# Fitting a nanobody to the helices of a RelE/ParE toxin

A glutamate stood out on one helix of the target, a type II toxin-antitoxin system RelE/ParE family toxin from Gammaproteobacteria. In the starting model, three side chains of a 121-residue nanobody converged on it: an arginine paired with its charge, while a phenylalanine and an isoleucine lay against it.

Target sequence: MMRVIYLESYQLSMELVIEHNASRHPENLPGHIDKLSEIQAAFETQVTENPKSCPVNYDLERYFGLQFREYHKDGYRILYRVDDSKAVIVTFIFMSQFQKTSRLLEQFVFRR

Starting nanobody: QWQLVESGGGLVQAGGSLRLSCTASGFTSIIFGMAWYRQTAGNEREWVAFIGRRIGPYYAKSVKGRFTISRDNAKNTVYLQMNSLKPEDTAVYYCATTEFPRGLLRGFEYWGQGTPVTVSS

In silico complex, binder last:
Amino acid sequence: MMRVIYLESYQLSMELVIEHNASRHPENLPGHIDKLSEIQAAFETQVTENPKSCPVNYDLERYFGLQFREYHKDGYRILYRVDDSKAVIVTFIFMSQFQKTSRLLEQFVFRR
Amino acid sequence: QWQLVESGGGLVQAGGSLRLSCTASGFTSIIFGMAWYRQTAGNEREWVAFIGRRIGPYYAKSVKGRFTISRDNAKNTVYLQMNSLKPEDTAVYYCATTEFPRGLLRGFEYWGQGTPVTVSS
Repeated sequence: MMRVIYLESYQLSMELVIEHNASRHPENLPGHIDKLSEIQAAFETQVTENPKSCPVNYDLERYFGLQFREYHKDGYRILYRVDDSKAVIVTFIFMSQFQKTSRLLEQFVFRR
Repeated sequence: QWQLVESGGGLVQAGGSLRLSCTASGFTSIIFGMAWYRQTAGNEREWVAFIGRRIGPYYAKSVKGRFTISRDNAKNTVYLQMNSLKPEDTAVYYCATTEFPRGLLRGFEYWGQGTPVTVSS
């Protein structure tokens, strides 16, 4: 069974999602955190049982030279890679449905 | 052996001020953020304020403008400055935190023992 590793970029991107919601609806902060926790738990369940079940984002592979897969639930997306050699799942970005994946990768992973 | 230690509660007259502190120690993972909750007898805990590593502060509507949450990262301590206190603010105040990134945010999993605040009219 593969272990899930959460990168700093995942934390930073999730903080952006939280900040966006809280700036508009601060009273919803505890409920929003609970919702994101549910999505992360569902993600872990799916990818630890079936690491390659989520679609590959071929545009990102072309642009960055790395194979990224996307998990989708409830208007949110999680960007991850499967490292078969180390038997780990590496998570890169947590984002809302409307955010641009390549911009977040440049901002938090590749620091451009 | 994690600890969350609250302090600074007490008795104060309406219109007065108190400053609560919460110090976190012994956590092995990154603490995402810290929150204050309060509870009166027979009621559910009510969220008061939150401050994260890079986000916040955020406040419940009932305390916005009167309470200020702040953070001293060097001391792993958060503060709740409570001004213009009202009898309705009487409660046991709890600090709470969660760890990141091990799998889940897990909500606010870790809680202090609470510090009582009484605001007399």

That glutamate was target E15, and its partners were binder F32 in the CDR1 loop and R54 and I55 in CDR2. Binder W47, F50 and Y58 gathered around target L29, while CDR3 reached target Y6, M14, I33 and Q40. Numbering runs sequentially along each chain and follows no antibody scheme. Every structure and every effect on binding described here came from computation, not from experiment.

## 1. Y58S+G103Y

The takeaway for Y58S+G103Y was that predicted binding deteriorated sharply. Binder Y58 had rested against target A22, P26 and L29, whereas G103 in CDR3 had no consistent partner. The variant could not be placed reliably. Serine is probably too small to cover that nonpolar patch, although this design did not separate the two edits.

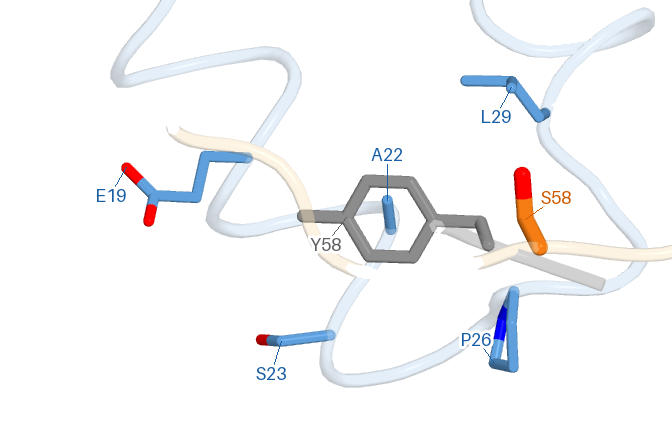
Y58S near target E19, A22, P26 and L29, with the old side chain gray, the new one orange and target residues blue. Each close-up shows one of several predicted models, with close polar atoms joined by dashes; the description keeps to bonds found in a majority of the models.

## 2. G103N

The G103N edit seemed to do nothing to predicted binding. Neither glycine nor asparagine held a lasting contact with the target, which may explain the tolerance. Binder R53 gained a salt bridge to target E15 without any evident benefit, and the edit was not kept.

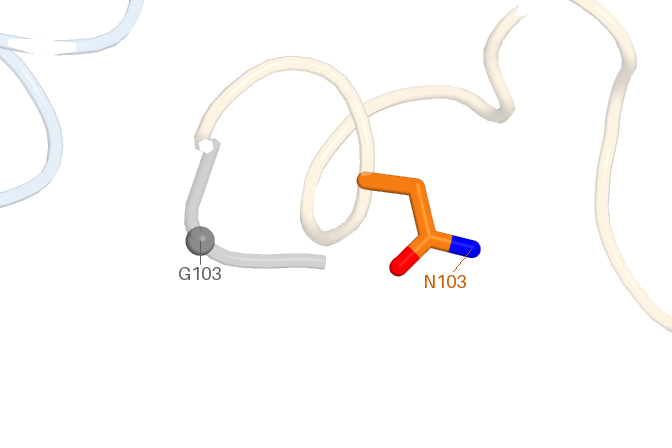
G103N, with the old binder laid onto the new pose and no target residue near enough to draw.

## 3. R54D+I55R

The R54D+I55R variant was predicted to bind far less tightly than the best design so far. Binder R54 had formed salt bridges with target E8 and E15 and touched L12, while I55 lay against E15, I18 and E19. No dependable pose emerged. Aspartate might be repelled by these glutamates, and arginine might replace isoleucine's compact packing poorly; either could account for the loss.

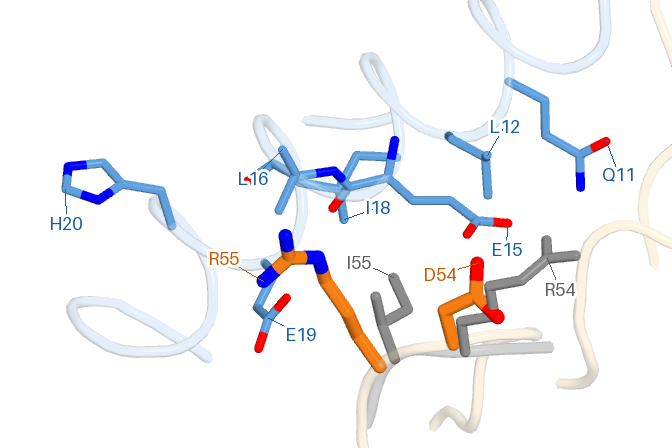
R54D+I55R laid onto the earlier pose, near target L12, E15, I18 and E19.

## 4. F100I+G103Y

When F100I+G103Y was introduced, computed binding weakened. The ring of binder F100, in CDR3, had met target Y10, Q11 and M14, but the variant's placement was uncertain. Isoleucine preserves hydrophobicity without the flat aromatic face, so shape may have mattered, though the added tyrosine could also have contributed.

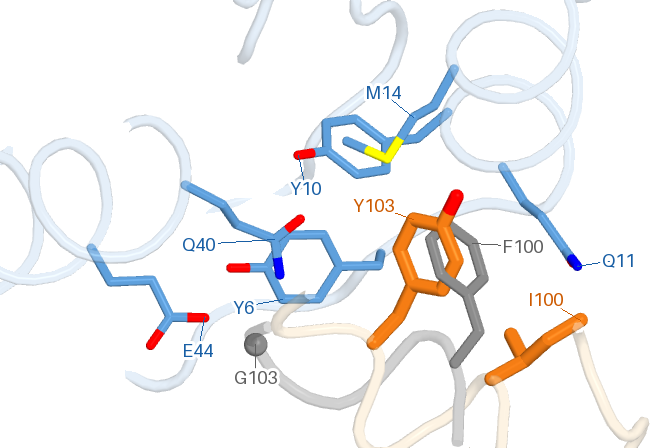
F100I+G103Y beside target Y6, Y10, Q11, M14 and Q40.

## 5. Y59L+G103T

For Y59L+G103T, the upshot was that modelled binding deteriorated. Binder Y59 in CDR2 had only grazed target P26, and G103 had no regular contact. With no trustworthy pose for the variant, these sparse contacts did not explain the decline.

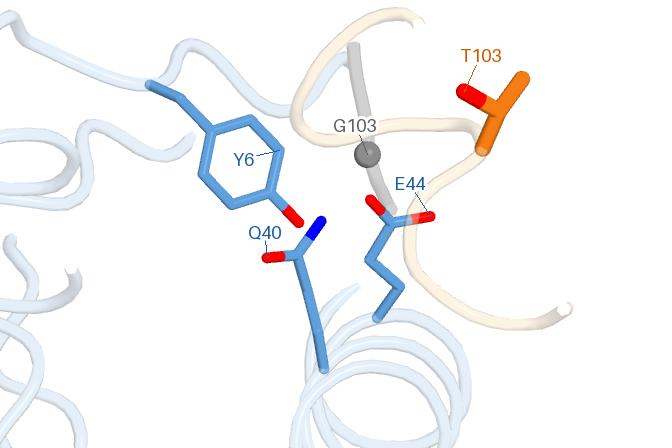
G103T laid onto the earlier pose, near target Y6, Q40 and E44.

## 6. F100T

The F100T edit seemed to hurt predicted binding. It removed the binder's ring from beside target Y10, Q11 and M14, and left the pose unresolved. Because this edit came alone, it gave direct evidence for the phenylalanine's role. Threonine, like the isoleucine in design 4, is smaller and branches near the backbone, so it probably could not cover the same surface.

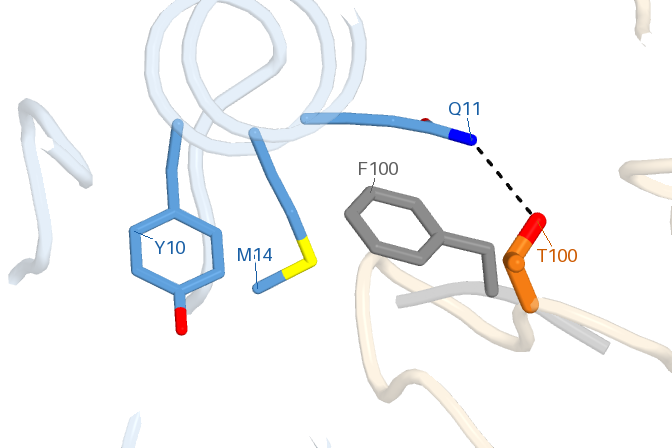
F100T beside target Y10, Q11 and M14.

## 7. F50W+Y59W

The F50W+Y59W variant was expected to bind less tightly than the best design so far. In CDR2, binder F50 had leaned on target L29, with Y59 at the fringe near P26. The new contacts could not be established. Both positions stayed aromatic, suggesting that tryptophan's larger ring fitted poorly in at least one.

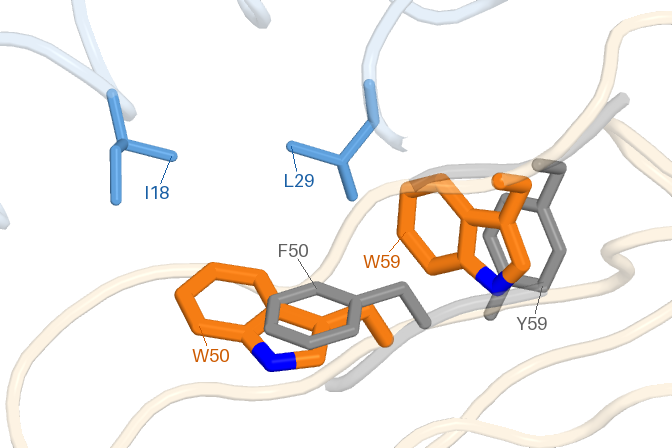
F50W+Y59W with target I18 and L29.

## 8. F32N+G107Q

With F32N+G107Q in the binder, predicted binding weakened greatly. F32 had sat against target E15 and I18, while G107 in CDR3 skimmed I33, D34 and S37. The model settled on no clear arrangement. Asparagine gave up nonpolar surface and glutamine added bulk close to a helix, so both were plausible causes.

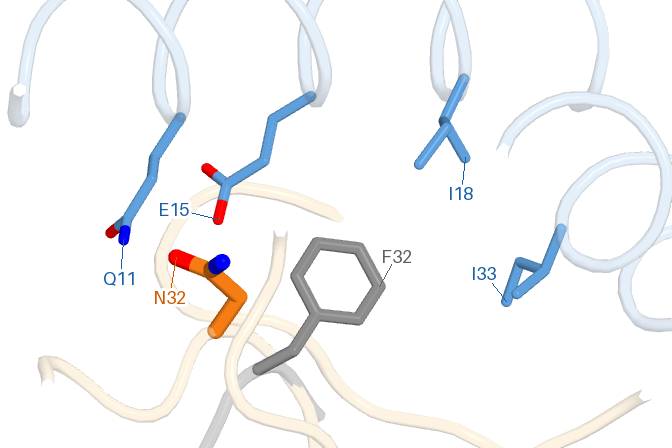
F32N among target Q11, E15, I18 and I33.

## 9. L105F+R106N

The takeaway for L105F+R106N was a steep fall in computed binding. Both CDR3 residues had made only glancing contact, L105 with target S37 and Q40, and R106 with S37. The variant had no reliable pose, and such light contacts did not explain so large a loss. A change in loop shape was one possibility.

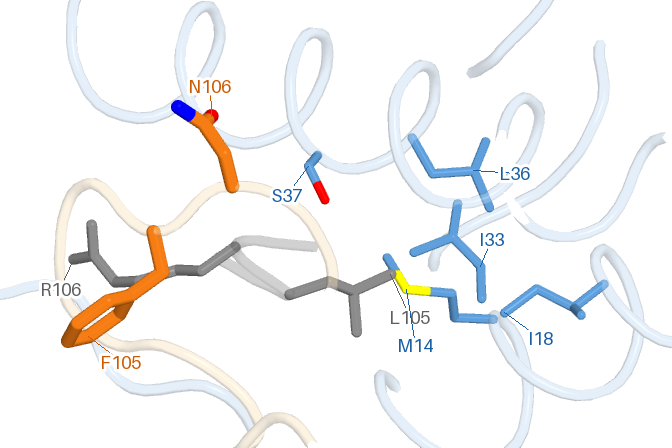
L105F+R106N laid onto the earlier pose, near target M14, I33, L36 and S37.

## 10. R54F+G103M

The R54F+G103M edits seemed to make no difference to predicted binding and were not kept. Binder F54 still touched target L12 but lacked arginine's salt bridges, while M103 made a backbone hydrogen bond to target S37. Binder F32 and W47 picked up target I33 and E27, respectively, and Y58 lost P26. Either the salt bridges were dispensable or the new contacts offset their loss.

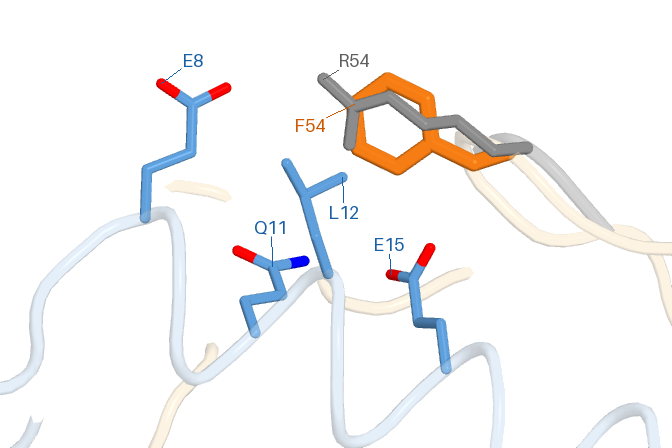
R54F beside target E8, Q11, L12 and E15.

## 11. Y59F+G103Y

The Y59F+G103Y variant was modelled as binding about as tightly as the best design so far. Binder F59 stayed peripheral, near target P26 and E27, and Y103 brushed M14, I18 and S37. Binder W47 traded target P26 for E27, and I55 lost E19. Tolerance of G103Y here pointed toward Y58S and F100I as the likelier causes of the losses in designs 1 and 4.

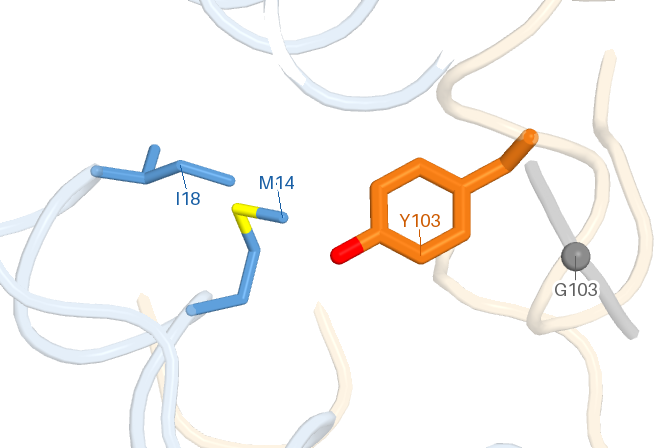
G103Y near target M14 and I18, with the old binder laid onto the new pose.

## 12. F100D+P101L

When F100D+P101L was introduced, predicted binding weakened severely. Binder F100 had covered target Y10, Q11 and M14, and P101 had touched Y6; afterward, no convincing pose was found. Replacing the ring with a short, charged group was consistent with the earlier losses at position 100, but the proline edit's share remained unknown.

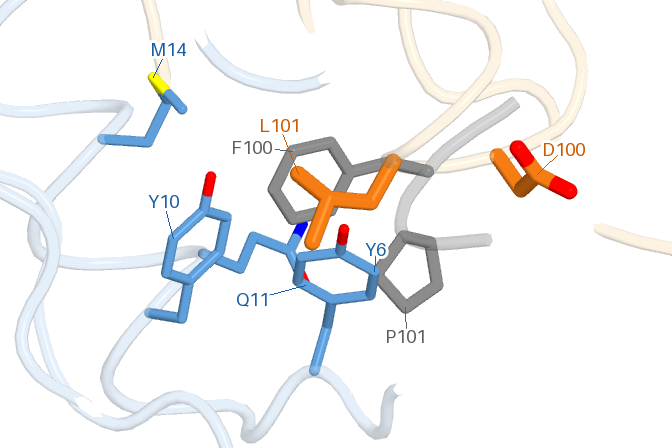
F100D+P101L beside target Y6, Y10, Q11 and M14.

## 13. G107I

For G107I, the result was that computed binding deteriorated. The binder's glycine had lightly touched target I33, D34 and S37, and the variant could not be positioned with confidence. Together with design 8, this suggested either little room for a side chain or a need for glycine's backbone freedom. The starting nanobody remained the best design so far.

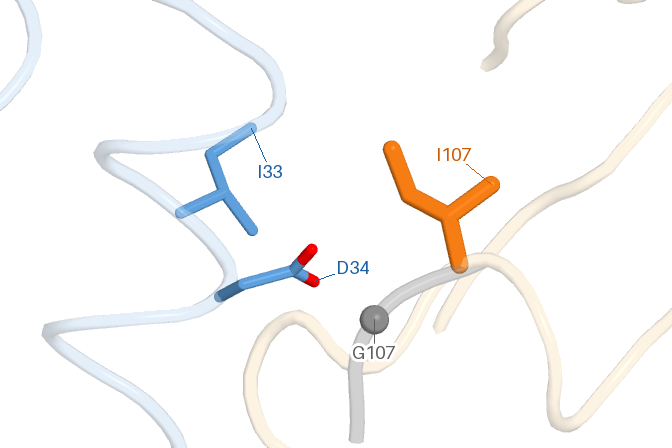
G107I next to target I33 and D34.

## 14. L104G

The L104G edit seemed to help predicted binding, and it was carried forward. Binder L104 in CDR3 had pressed against target Q40, whereas glycine only brushed Y6 and Q40. Its neighbour L105 gained a backbone hydrogen bond to Q40.

Removing the side chain may have let the loop settle where its backbone could pair with the glutamine. The improvement came despite lost packing between binder W47 and target L29, I55 and E15, and F100 and Y10. A side chain that touches the target is therefore not necessarily the best choice for its position.

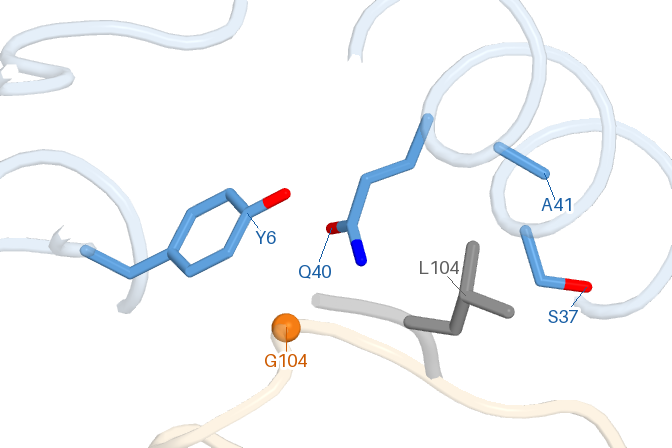
L104G near target Y6, S37, Q40 and A41.

## 15. Y58H+R102A

The Y58H+R102A variant was predicted to bind more tightly than the best design so far, and both edits joined L104G. Binder H58 retained tyrosine's contacts with target A22 and L29, gave up P26 and formed a hydrogen bond to E19. Binder G56 added a backbone hydrogen bond to that glutamate, and I55 regained target E15. Position 102 in CDR3 hardly reached target Y6 before or after.

Unlike serine, histidine offers a flat ring as well as a hydrogen-bonding group, which plausibly suited this boundary between nonpolar and acidic surface. Still, R102A came with it, so neither edit could take sole credit.

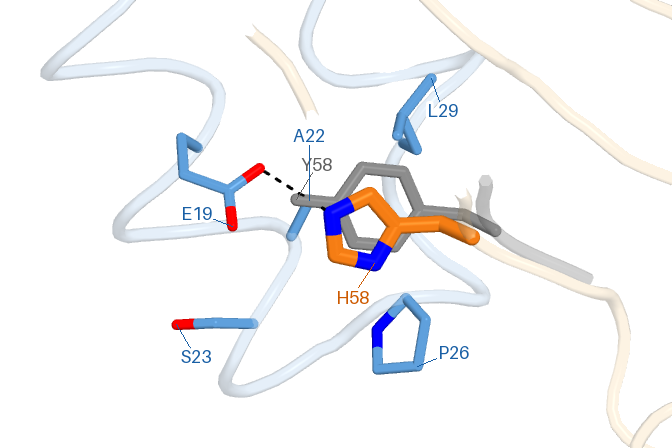
Y58H among target E19, A22, S23, P26 and L29.

## 16. F32L+P101R

Once F32L+P101R was introduced, modelled binding improved, and both edits were kept. Binder L32 stayed against target E15 but no longer reached I18. Position 101 had no persistent contact by this stage, as either proline or arginine. Binder R53 and F100 gained packing against E15, and the backbone hydrogen bond of G103 moved from target Q40 to Q11.

A smaller residue at 32, or release of proline's backbone constraint, may have let the loops regroup around E15. The pair did not reveal which mattered more.

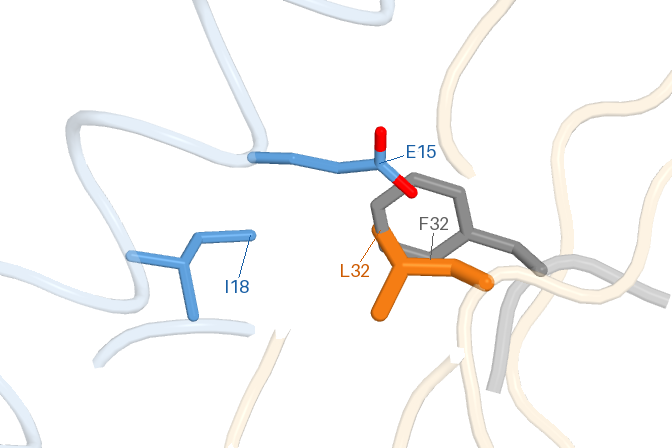
F32L beside target E15 and I18.

## 17. F50N

The takeaway for F50N was that predicted binding deteriorated sharply, so the edit was dropped. Binder F50 had bridged target L29 and I33. Asparagine kept L29 and formed a hydrogen bond to the backbone of target P26, but lost I33.

Elsewhere, binder Y37, W47 and T98 gained target P30, E27 and I33, respectively, while W47 lost P30, I55 lost E19 and H58 lost L29. The new contacts apparently could not replace a ring seated on hydrophobic side chains. Given the loss with tryptophan in design 7, albeit in a pair, phenylalanine's size may also have mattered.

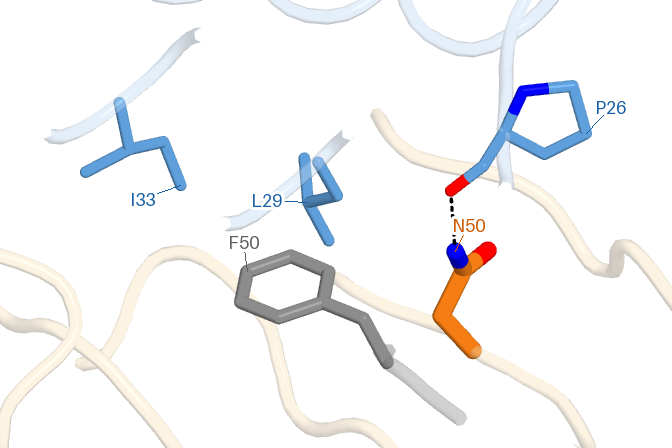
F50N beside target P26, L29 and I33.

## The resulting nanobody

The best design overall was design 16, carrying F32L+Y58H+P101R+R102A+L104G. It was predicted to bind far better than the starting nanobody, and its interface was modelled with confidence.

Final sequence: QWQLVESGGGLVQAGGSLRLSCTASGFTSIILGMAWYRQTAGNEREWVAFIGRRIGPHYAKSVKGRFTISRDNAKNTVYLQMNSLKPEDTAVYYCATTEFRAGGLRGFEYWGQGTPVTVSS

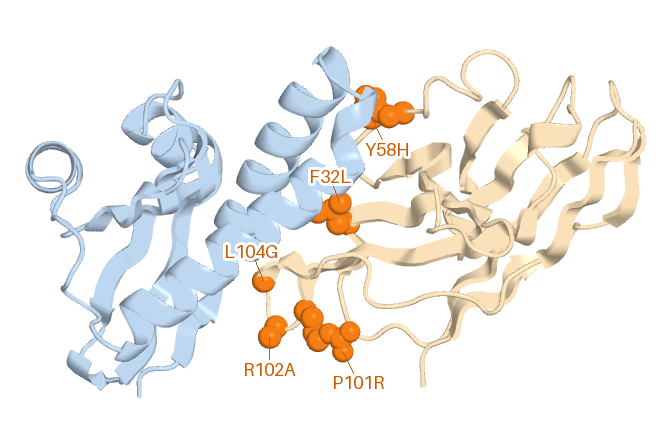
The whole final complex, with the target pale blue, the binder pale orange and the side chains that differ from the start as orange spheres.

## What this target wants from a binder

Along the helix bearing target E15 and E19, the predictions favored polar partners backed by nonpolar packing. Binder R53 and R54 formed salt bridges with E15, although phenylalanine at 54 was tolerated alongside G103M. A ring able to hydrogen-bond suited position 58, joining the G56 backbone at E19. Binder L32 and I55 supplied aliphatic surface, and aromatic F100 covered target Q11, M14 and E15.

Around target P26, L29, P30 and I33, the favored design presented the aromatic side chains of W47, F50 and F108. In CDR3, the predictions preferred glycine at 104, with L105 lying against target M14, I33, L36 and S37 and its backbone bonded to Q40.

Single edits argued against a small polar residue at binder position 50 or 100, and against bulk at 107. Paired edits cautioned, less decisively, against asparagine at 32, serine at 58, an acid at 54 with arginine at 55, tryptophans at 50 and 59, and the combinations Y59L+G103T and L105F+R106N. Overall, the predictions favored keeping the nonpolar patches covered while leaving the loops room to make backbone hydrogen bonds.